User: Which surface does this 68-residue minibinder cover on its target, a DUF1934 domain-containing protein from Paenibacillus?

Target: MSVWSPVKLQIHSVADGEKVNQQVVGEALRKGNALYIRYVEEEQLPGSEPIRNTVKITDHSVKLIRHGGVESEQTFEQGKRLPGFYRSPYSSFALSTDTKELSLSLSNLSGKISFSYDLYVFEEQSGQLSISIEIQEDQ

Starting binder: MSLEELKKEFLDFLKENNSKYYEEAKELFEKVPDEAVETALKIFMLSKYSMGSYQMAAVVIVLLKKNQ

The two are predicted to dock like this:
């Protein structure tokens, strides 16, 4: 029987050479050829819906999916610029991510994923980001 | 939240994360109409405490530049 298992997530982001950390609690599930990680964003504007985050990880890709107060999708595959979108009550726009590096080191429900990308909004390069997520099973 | 509270939250985030956008954001707040600033900052605040907040800070800068 497949069930979601609790995990701790350490999210490390790099912008302009500085490393920034976030810690969140979530759940993980292996289904088919994918590892799924989900968590709910705890802080949002008063009156907005909660935002449910899902990270889908396969052998060669990471997909970030958001539902609720924000609807968005971003896909990362090494060497590819892939389309995505953002939608909220305040704005809706296309974006794309040009993934420079993608590294996966996973065992069961634990491990590390890392990716770096150029972000494009309105067909203009808006930033360069590097993100790693360390996943630790609590069970 | 007031506009000034939204600006403070964004600038504090940029400062805490040593973002290259800190001074540029301050300049854009002076040049861009308050309504456009408020809209962009609400987009940031929807994702402030998650992985999306880091890229959304960059998105806010693009949005502000489009409105100056």
């Amino acid at each position: 029987m497949s069930v979601w298992s609790p995990v701790k997530l350490q999210i490390h982001s790099v912008a302009d050479g500085e490393k920034v950390n976030q810690q969140v609690v979530g759940e993980a599930l292996r289904k088919g050829n994918a590892l799924y990680i989900r968590y709910v964003e705890e802080e949002q504007l008063p009156g907005s819906e909660p935002i449910r985050n899902t990270v889908k990880i396969t052998d060669h890709s990471v997909k970030l999916i958001r539902h609720g107060g924000v609807e968005s999708e971003q896909t990362f595959e090494q060497g590819k610029r892939l389309p995505g979108f953002y939608r909220s009550p305040y704005s809706s726009f296309a974006l794309s991510t040009d993934t420079k590096e993608l590294s996966l080191s996973l065992s069961n429900l634990s491990g590390k994923i890392s990716f770096s990308y150029d972000l494009y909004v309105f067909e203009e390069q808006s930033g360069q980001l590097s993100i790693s997520i360390e996943i630790q099973e609590d069970q | 939240m007031s506009l000034e509270e939204l600006k403070k939250e964004f600038l504090d985030f940029l400062k805490e994360n040593n973002s290259k956008y800190y001074e540029e954001a301050k300049e854009l707040f002076e040049k861009v109409p308050d309504e456009a600033v408020e809209t962009a900052l609400k987009i940031f605040m929807l994702s402030k405490y998650s992985m999306g907040s880091y890229q959304m800070a960059a998105v806010v800068i693009v949005l502000l530049k489009k409105n100056q």

Advisor: It covers a face of beta strands and neighboring loops, mainly using its third and fourth helices. The target offers hydrophobic residues such as I11, L64 and F93 among polar ones such as Q22, N53 and R66. Every structure and binding change here is a computational prediction, unconfirmed by measurement.

User: Call the best design so far the parent. Where does the binder mutation S50L land relative to it?

Advisor: On par in predicted binding, so the parent stays. This loop serine hydrogen-bonds to target E41. Leucine gives that up, adds packing against target Q22, V24 and Y39, and bonds to Q22 through its backbone, apparently an even trade.

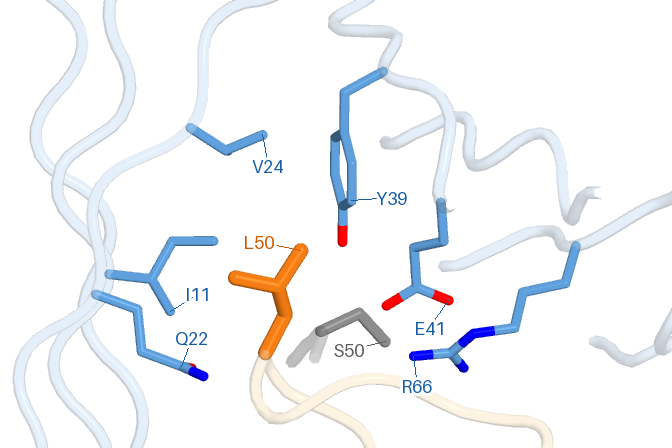
S50L is shown with the old side chain gray, the new one orange, and target residues including Q22, Y39 and E41 blue. Each close-up shows one of several predicted models, with close polar atoms joined by dashes; a bond that most other predictions lack is treated as absent in the text.

User: If we make K66Y, do we lose affinity?

Advisor: No, predicted affinity is kept, and the parent stands. Lysine and tyrosine both rest against target F122 from helix 4. Binder L63 also reaches target F93, without evident benefit.

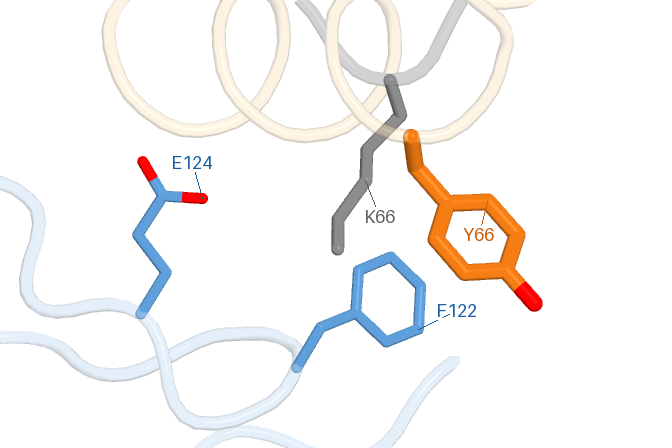
K66Y is shown beside target F122 and E124.

User: Does N18Q leave the target bound more firmly?

Advisor: Yes, more firmly in the prediction, and this becomes the parent. The loop asparagine touches and hydrogen-bonds to target E18. Glutamine lies against target A15 and bonds to E18 through its backbone. Binder Y54 gains contacts with target V14 and E18, and binder M51 a backbone hydrogen bond to target E41, so the benefit may come from a wider resettling.

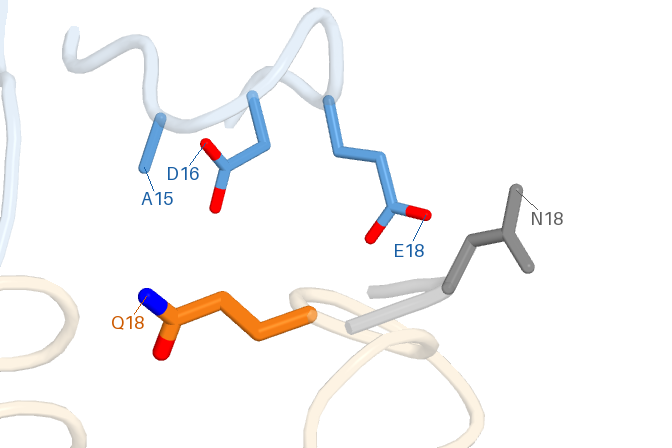
N18Q is shown near target A15, D16 and E18, with the old binder overlaid on the new pose.

User: Tell me whether G52Y affects binding.

Advisor: It seems to: predicted binding improves greatly, and the mutation joins the parent. Glycine in helix 4 only grazes target R66. Tyrosine packs against target N53, L64 and R66 and hydrogen-bonds to N53. Its ring probably fills vacant space while its hydroxyl suits the polar surroundings, outweighing losses such as binder Q18's bond to target E18.

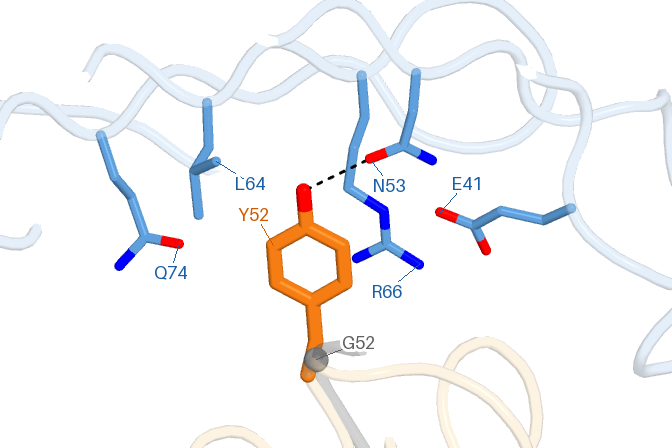
G52Y is shown among target N53, L64 and R66.

User: Classify the design with I43L, L63R and K65A as affinity-enhancing, affinity-reducing or neutral.

Advisor: Affinity-reducing, as modelled, so it is dropped. In helix 3, leucine 43 exchanges target Y90 for F93. In helix 4, arginine 63 adds a hydrogen bond to target S91, while alanine 65 loses lysine's salt bridge to target E124. Binder Y52 also loses its bond to target N53. These losses may matter, but no single mutation can be blamed.

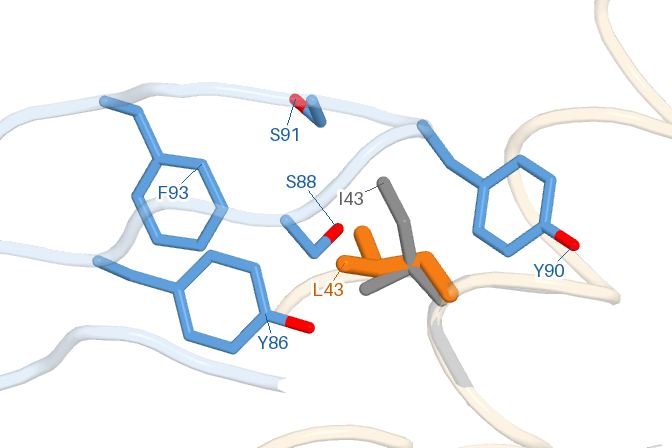
I43L is shown with target Y86, Y90, S91 and F93.

User: Where does V59W land relative to the parent?

Advisor: Far below it in predicted binding, so valine stays. From helix 4, valine touches target F93, and tryptophan adds target V121, while binder Y54 loses its bond to the backbone of target E18. The bulky ring may not fit without disturbing the helix.

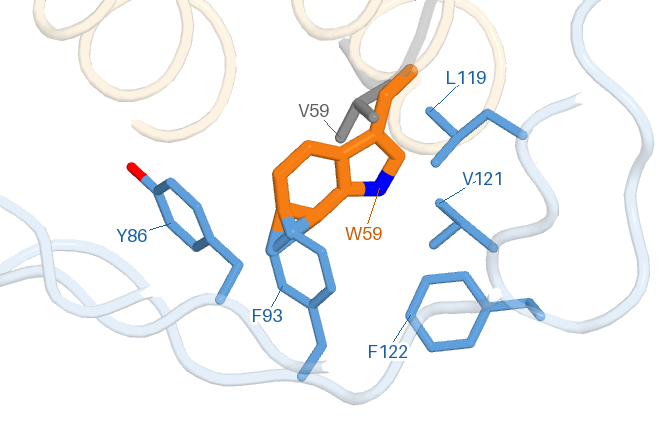
V59W is shown near target F93, L119 and V121.

User: If we make K66R, do we lose affinity?

Advisor: No, computed affinity holds, and the parent is unchanged. Arginine preserves both lysine's positive charge and its contact with target F122.

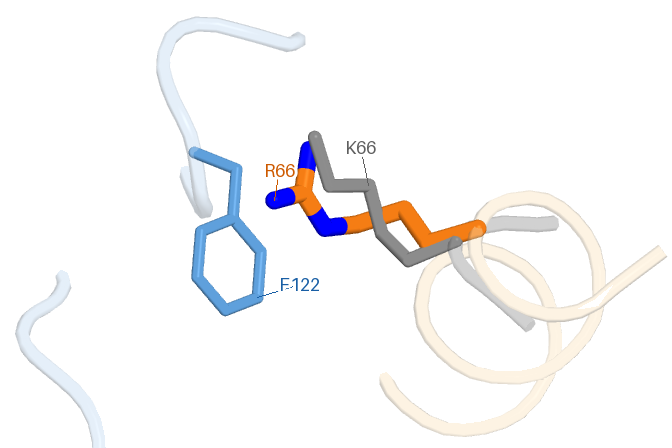
K66R is shown beside target F122.

User: I'm curious whether Q18N, S50I and Y54F together hold the target more firmly.

Advisor: No, about as firmly by prediction, so none is kept. Asparagine 18 returns from target A15 to E18. Isoleucine 50 packs against target V24, Y39 and E41, where serine now makes little contact. In helix 4, phenylalanine 54 retains tyrosine's packing but, lacking the hydroxyl, loses hydrogen bonds to the target backbone at E18 and K19. Gains and losses may cancel.

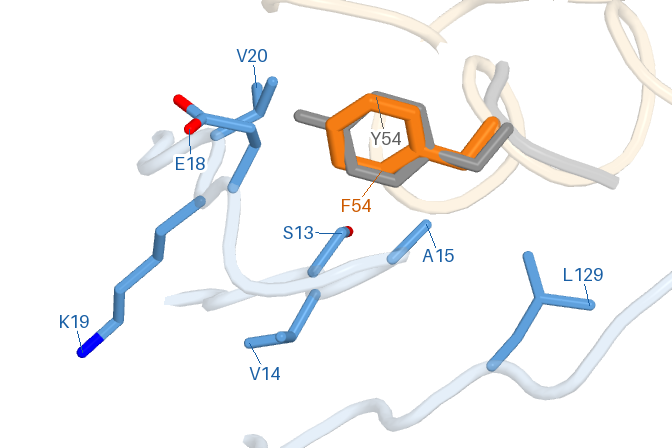
Y54F is shown with target V14, E18, K19 and V20.

User: How would you classify S50L with V59A and K65R?

Advisor: As affinity-reducing in the prediction, so the parent stays. Leucine 50 adds packing around target I11 and Y39, alanine 59 still touches target F93, and arginine 65 keeps the salt bridge to target E124. However, binder Y49 and M51 lose backbone hydrogen bonds to target Q22. That loss or alanine's smaller bulk could be responsible, but this design cannot separate them.

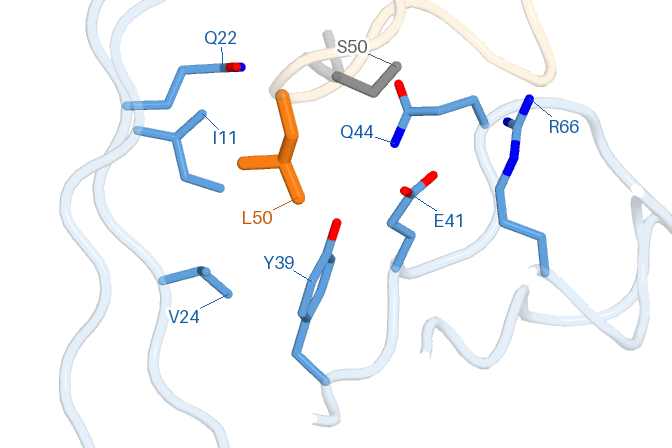
S50L is shown among target I11, Q22, Y39 and E41.

User: Where does the design with Y54Q, A58S and K66R land?

Advisor: Above the parent in predicted binding, and all three carry forward. Glutamine 54 gives up tyrosine's contact with target K19 but hydrogen-bonds to target S13 and the backbone of V14, A15 and E18. An amide both donates and accepts hydrogen bonds, which plausibly suits exposed strand backbone. Serine 58 in helix 4 settles against target S126, which alanine only brushes, and arginine 66 stays on target F122. Binder N17 and S19 also engage target V20 and E18, respectively. K66R alone is neutral, which points toward the other mutations without isolating either.

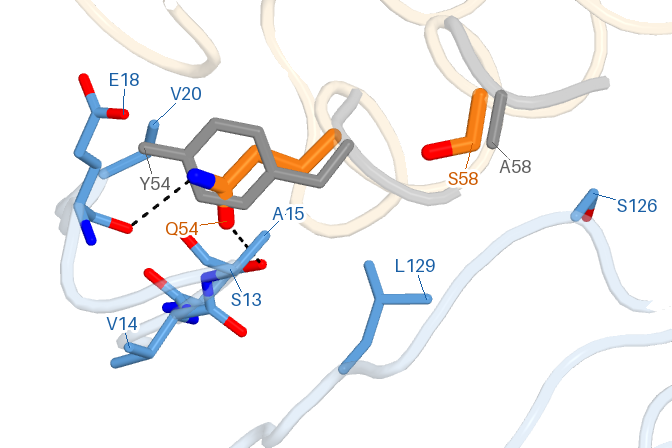
Y54Q and A58S are shown with target S13, V14, A15, E18 and S126.

User: If we make E16P, N17M and M56L, do we lose affinity?

Advisor: Yes, predicted affinity falls, and the design is set aside. In helix 1, position 16 hardly meets the target either way, while methionine 17 shifts from target V20 to D16 and E18. Leucine 56 in helix 4 keeps methionine's contact with target Y86. Binder Q18 and S19 lose their hold on target A15 and E18. Proline may distort this stretch, though its effect is not isolated.

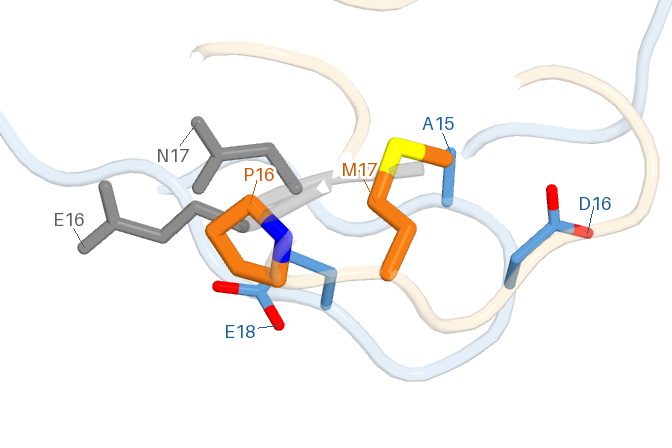
N17M and E16P are shown near target A15, D16 and E18, with the old binder overlaid on the new pose.

User: Does R66M in the binder leave the target bound more firmly?

Advisor: No, just as firmly in the model, so arginine stays. Methionine also lies against target F122, suggesting that this contact needs no charge.

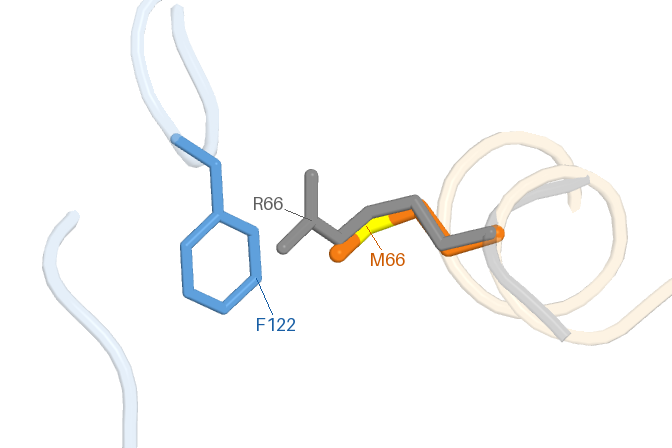
R66M is shown beside target F122.

User: Tell me whether Q18M affects binding.

Advisor: It isn't predicted to, and the parent remains. Methionine loosens glutamine's contact with target A15. Binder S58 gains a hydrogen bond to target S126 and binder V62 reaches target V121, perhaps compensating.

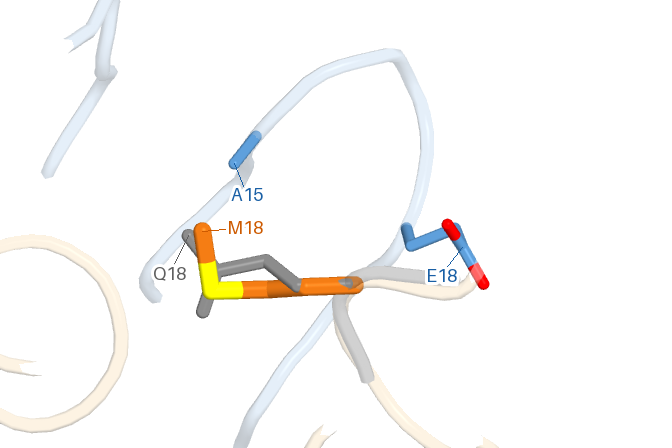
Q18M is shown near target A15 and E18.

User: Classify V62F by its effect on affinity.

Advisor: Neutral by prediction, so it is not adopted. In helix 4, phenylalanine adds target V121 to valine's contacts with E124 and S126, and binder R66 gains a salt bridge to E124. Possibly offsetting this, binder L63 and R66 leave target F122, and binder Y21 loses its bond to target S126.

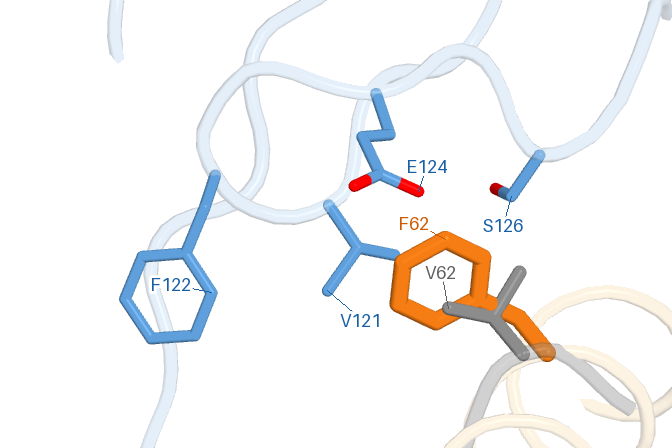
V62F is shown among target V121, F122, E124 and S126.

User: Where does the design with E16P, L46I and Q55D land?

Advisor: Below the parent in computed binding, so it is dropped. Proline 16 makes no lasting contact. In helix 3, isoleucine 46 keeps target V70 and gains S48, but loses L45, Y90 and a backbone bond to target R66. Aspartate 55 in helix 4 retains glutamine's hydrogen bonds to target Q74 and Y117, yet puts a charge beside hydrophobic L119 and L129. Binder Q18 and S19 lose contacts, as in the other E16P design. Any of these changes could contribute.

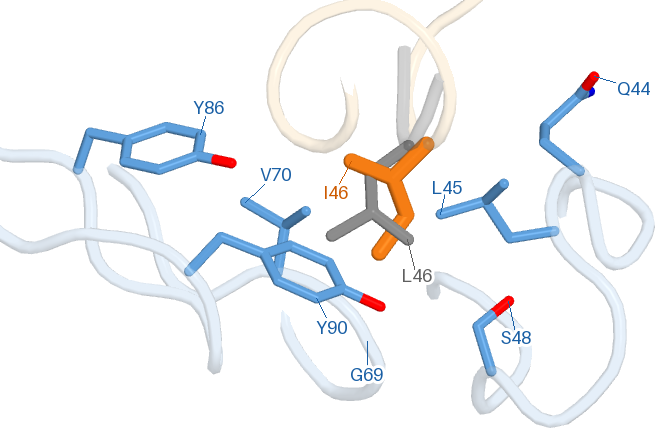
L46I is shown with target L45, S48, V70 and Y90.

User: If we make L46K, do we lose affinity?

Advisor: No, affinity is expected to hold, and the parent stays. Lysine trades target L45 for G69 while keeping V70, Y90 and the backbone bond to target R66. Its long hydrocarbon stem probably stands in for leucine.

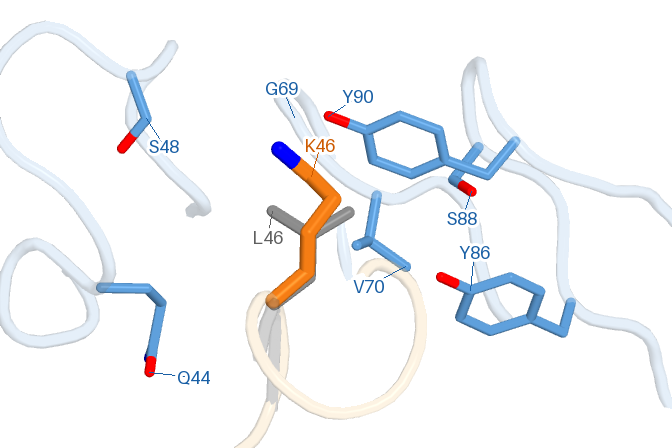
L46K is shown near target G69, V70 and Y90.

User: Does L63I hold the target more firmly than the parent does?

Advisor: No, just as firmly as modelled, so leucine stays. Both isomers touch target F122. Added contacts from binder K42 to target L45 and binder V62 to target V121 bring no clear gain.

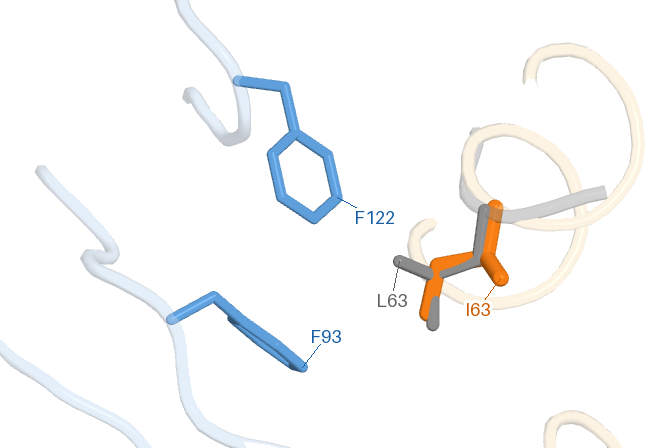
L63I is shown beside target F93 and F122.

User: Tell me whether M1F affects binding.

Advisor: It doesn't appear to in the prediction, and it is not kept. At the binder's N terminus, phenylalanine rests on target L45, which methionine only skims. The contacts don't explain why this adds nothing.

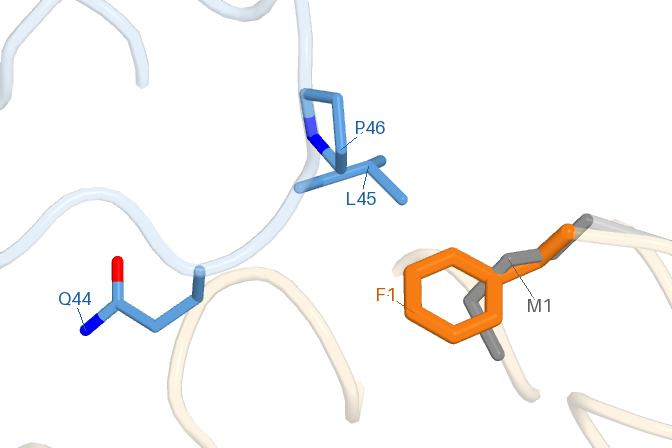
M1F is shown with target Q44, L45 and P46.

User: Which design is best overall?

Advisor: The one carrying N18Q, G52Y, Y54Q, A58S and K66R. It is predicted to bind far better than the start, with a confidently modelled interface.

Final binder: MSLEELKKEFLDFLKENQSKYYEEAKELFEKVPDEAVETALKIFMLSKYSMYSQQMASVVIVLLKRNQ

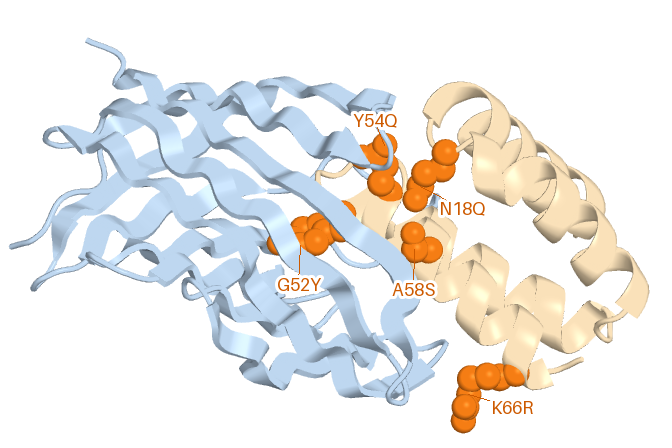
The final complex is shown with the target pale blue, the binder pale orange, and side chains that differ from the start as orange spheres.

User: What does this target want from a binder?

Advisor: The predictions most clearly favor tyrosine at binder position 52, packed among target N53, L64 and R66 and hydrogen-bonded to N53. They also favor glutamine 54 along the target strand around V14, together with serine 58 against target S126. Glutamine 18 helps in the starting design, though methionine later does as well.

Around these, the modelled interface rests on hydrophobic binder residues: M51 against target I11 and I131, I43 and M56 against target Y86, and a compact V59 against target F93. Binder Q55 adds hydrogen bonds to target Q74 and Y117, and position 46 accepts leucine or lysine against target V70 and Y90.

The predictions argue most strongly against tryptophan at binder position 59. Proline at 16, aspartate at 55 and alanine at 59 or 65 deserve caution, though they appear only in combinations. Single mutations at 1, 50, 62, 63 and 66 change little, even when they add contacts.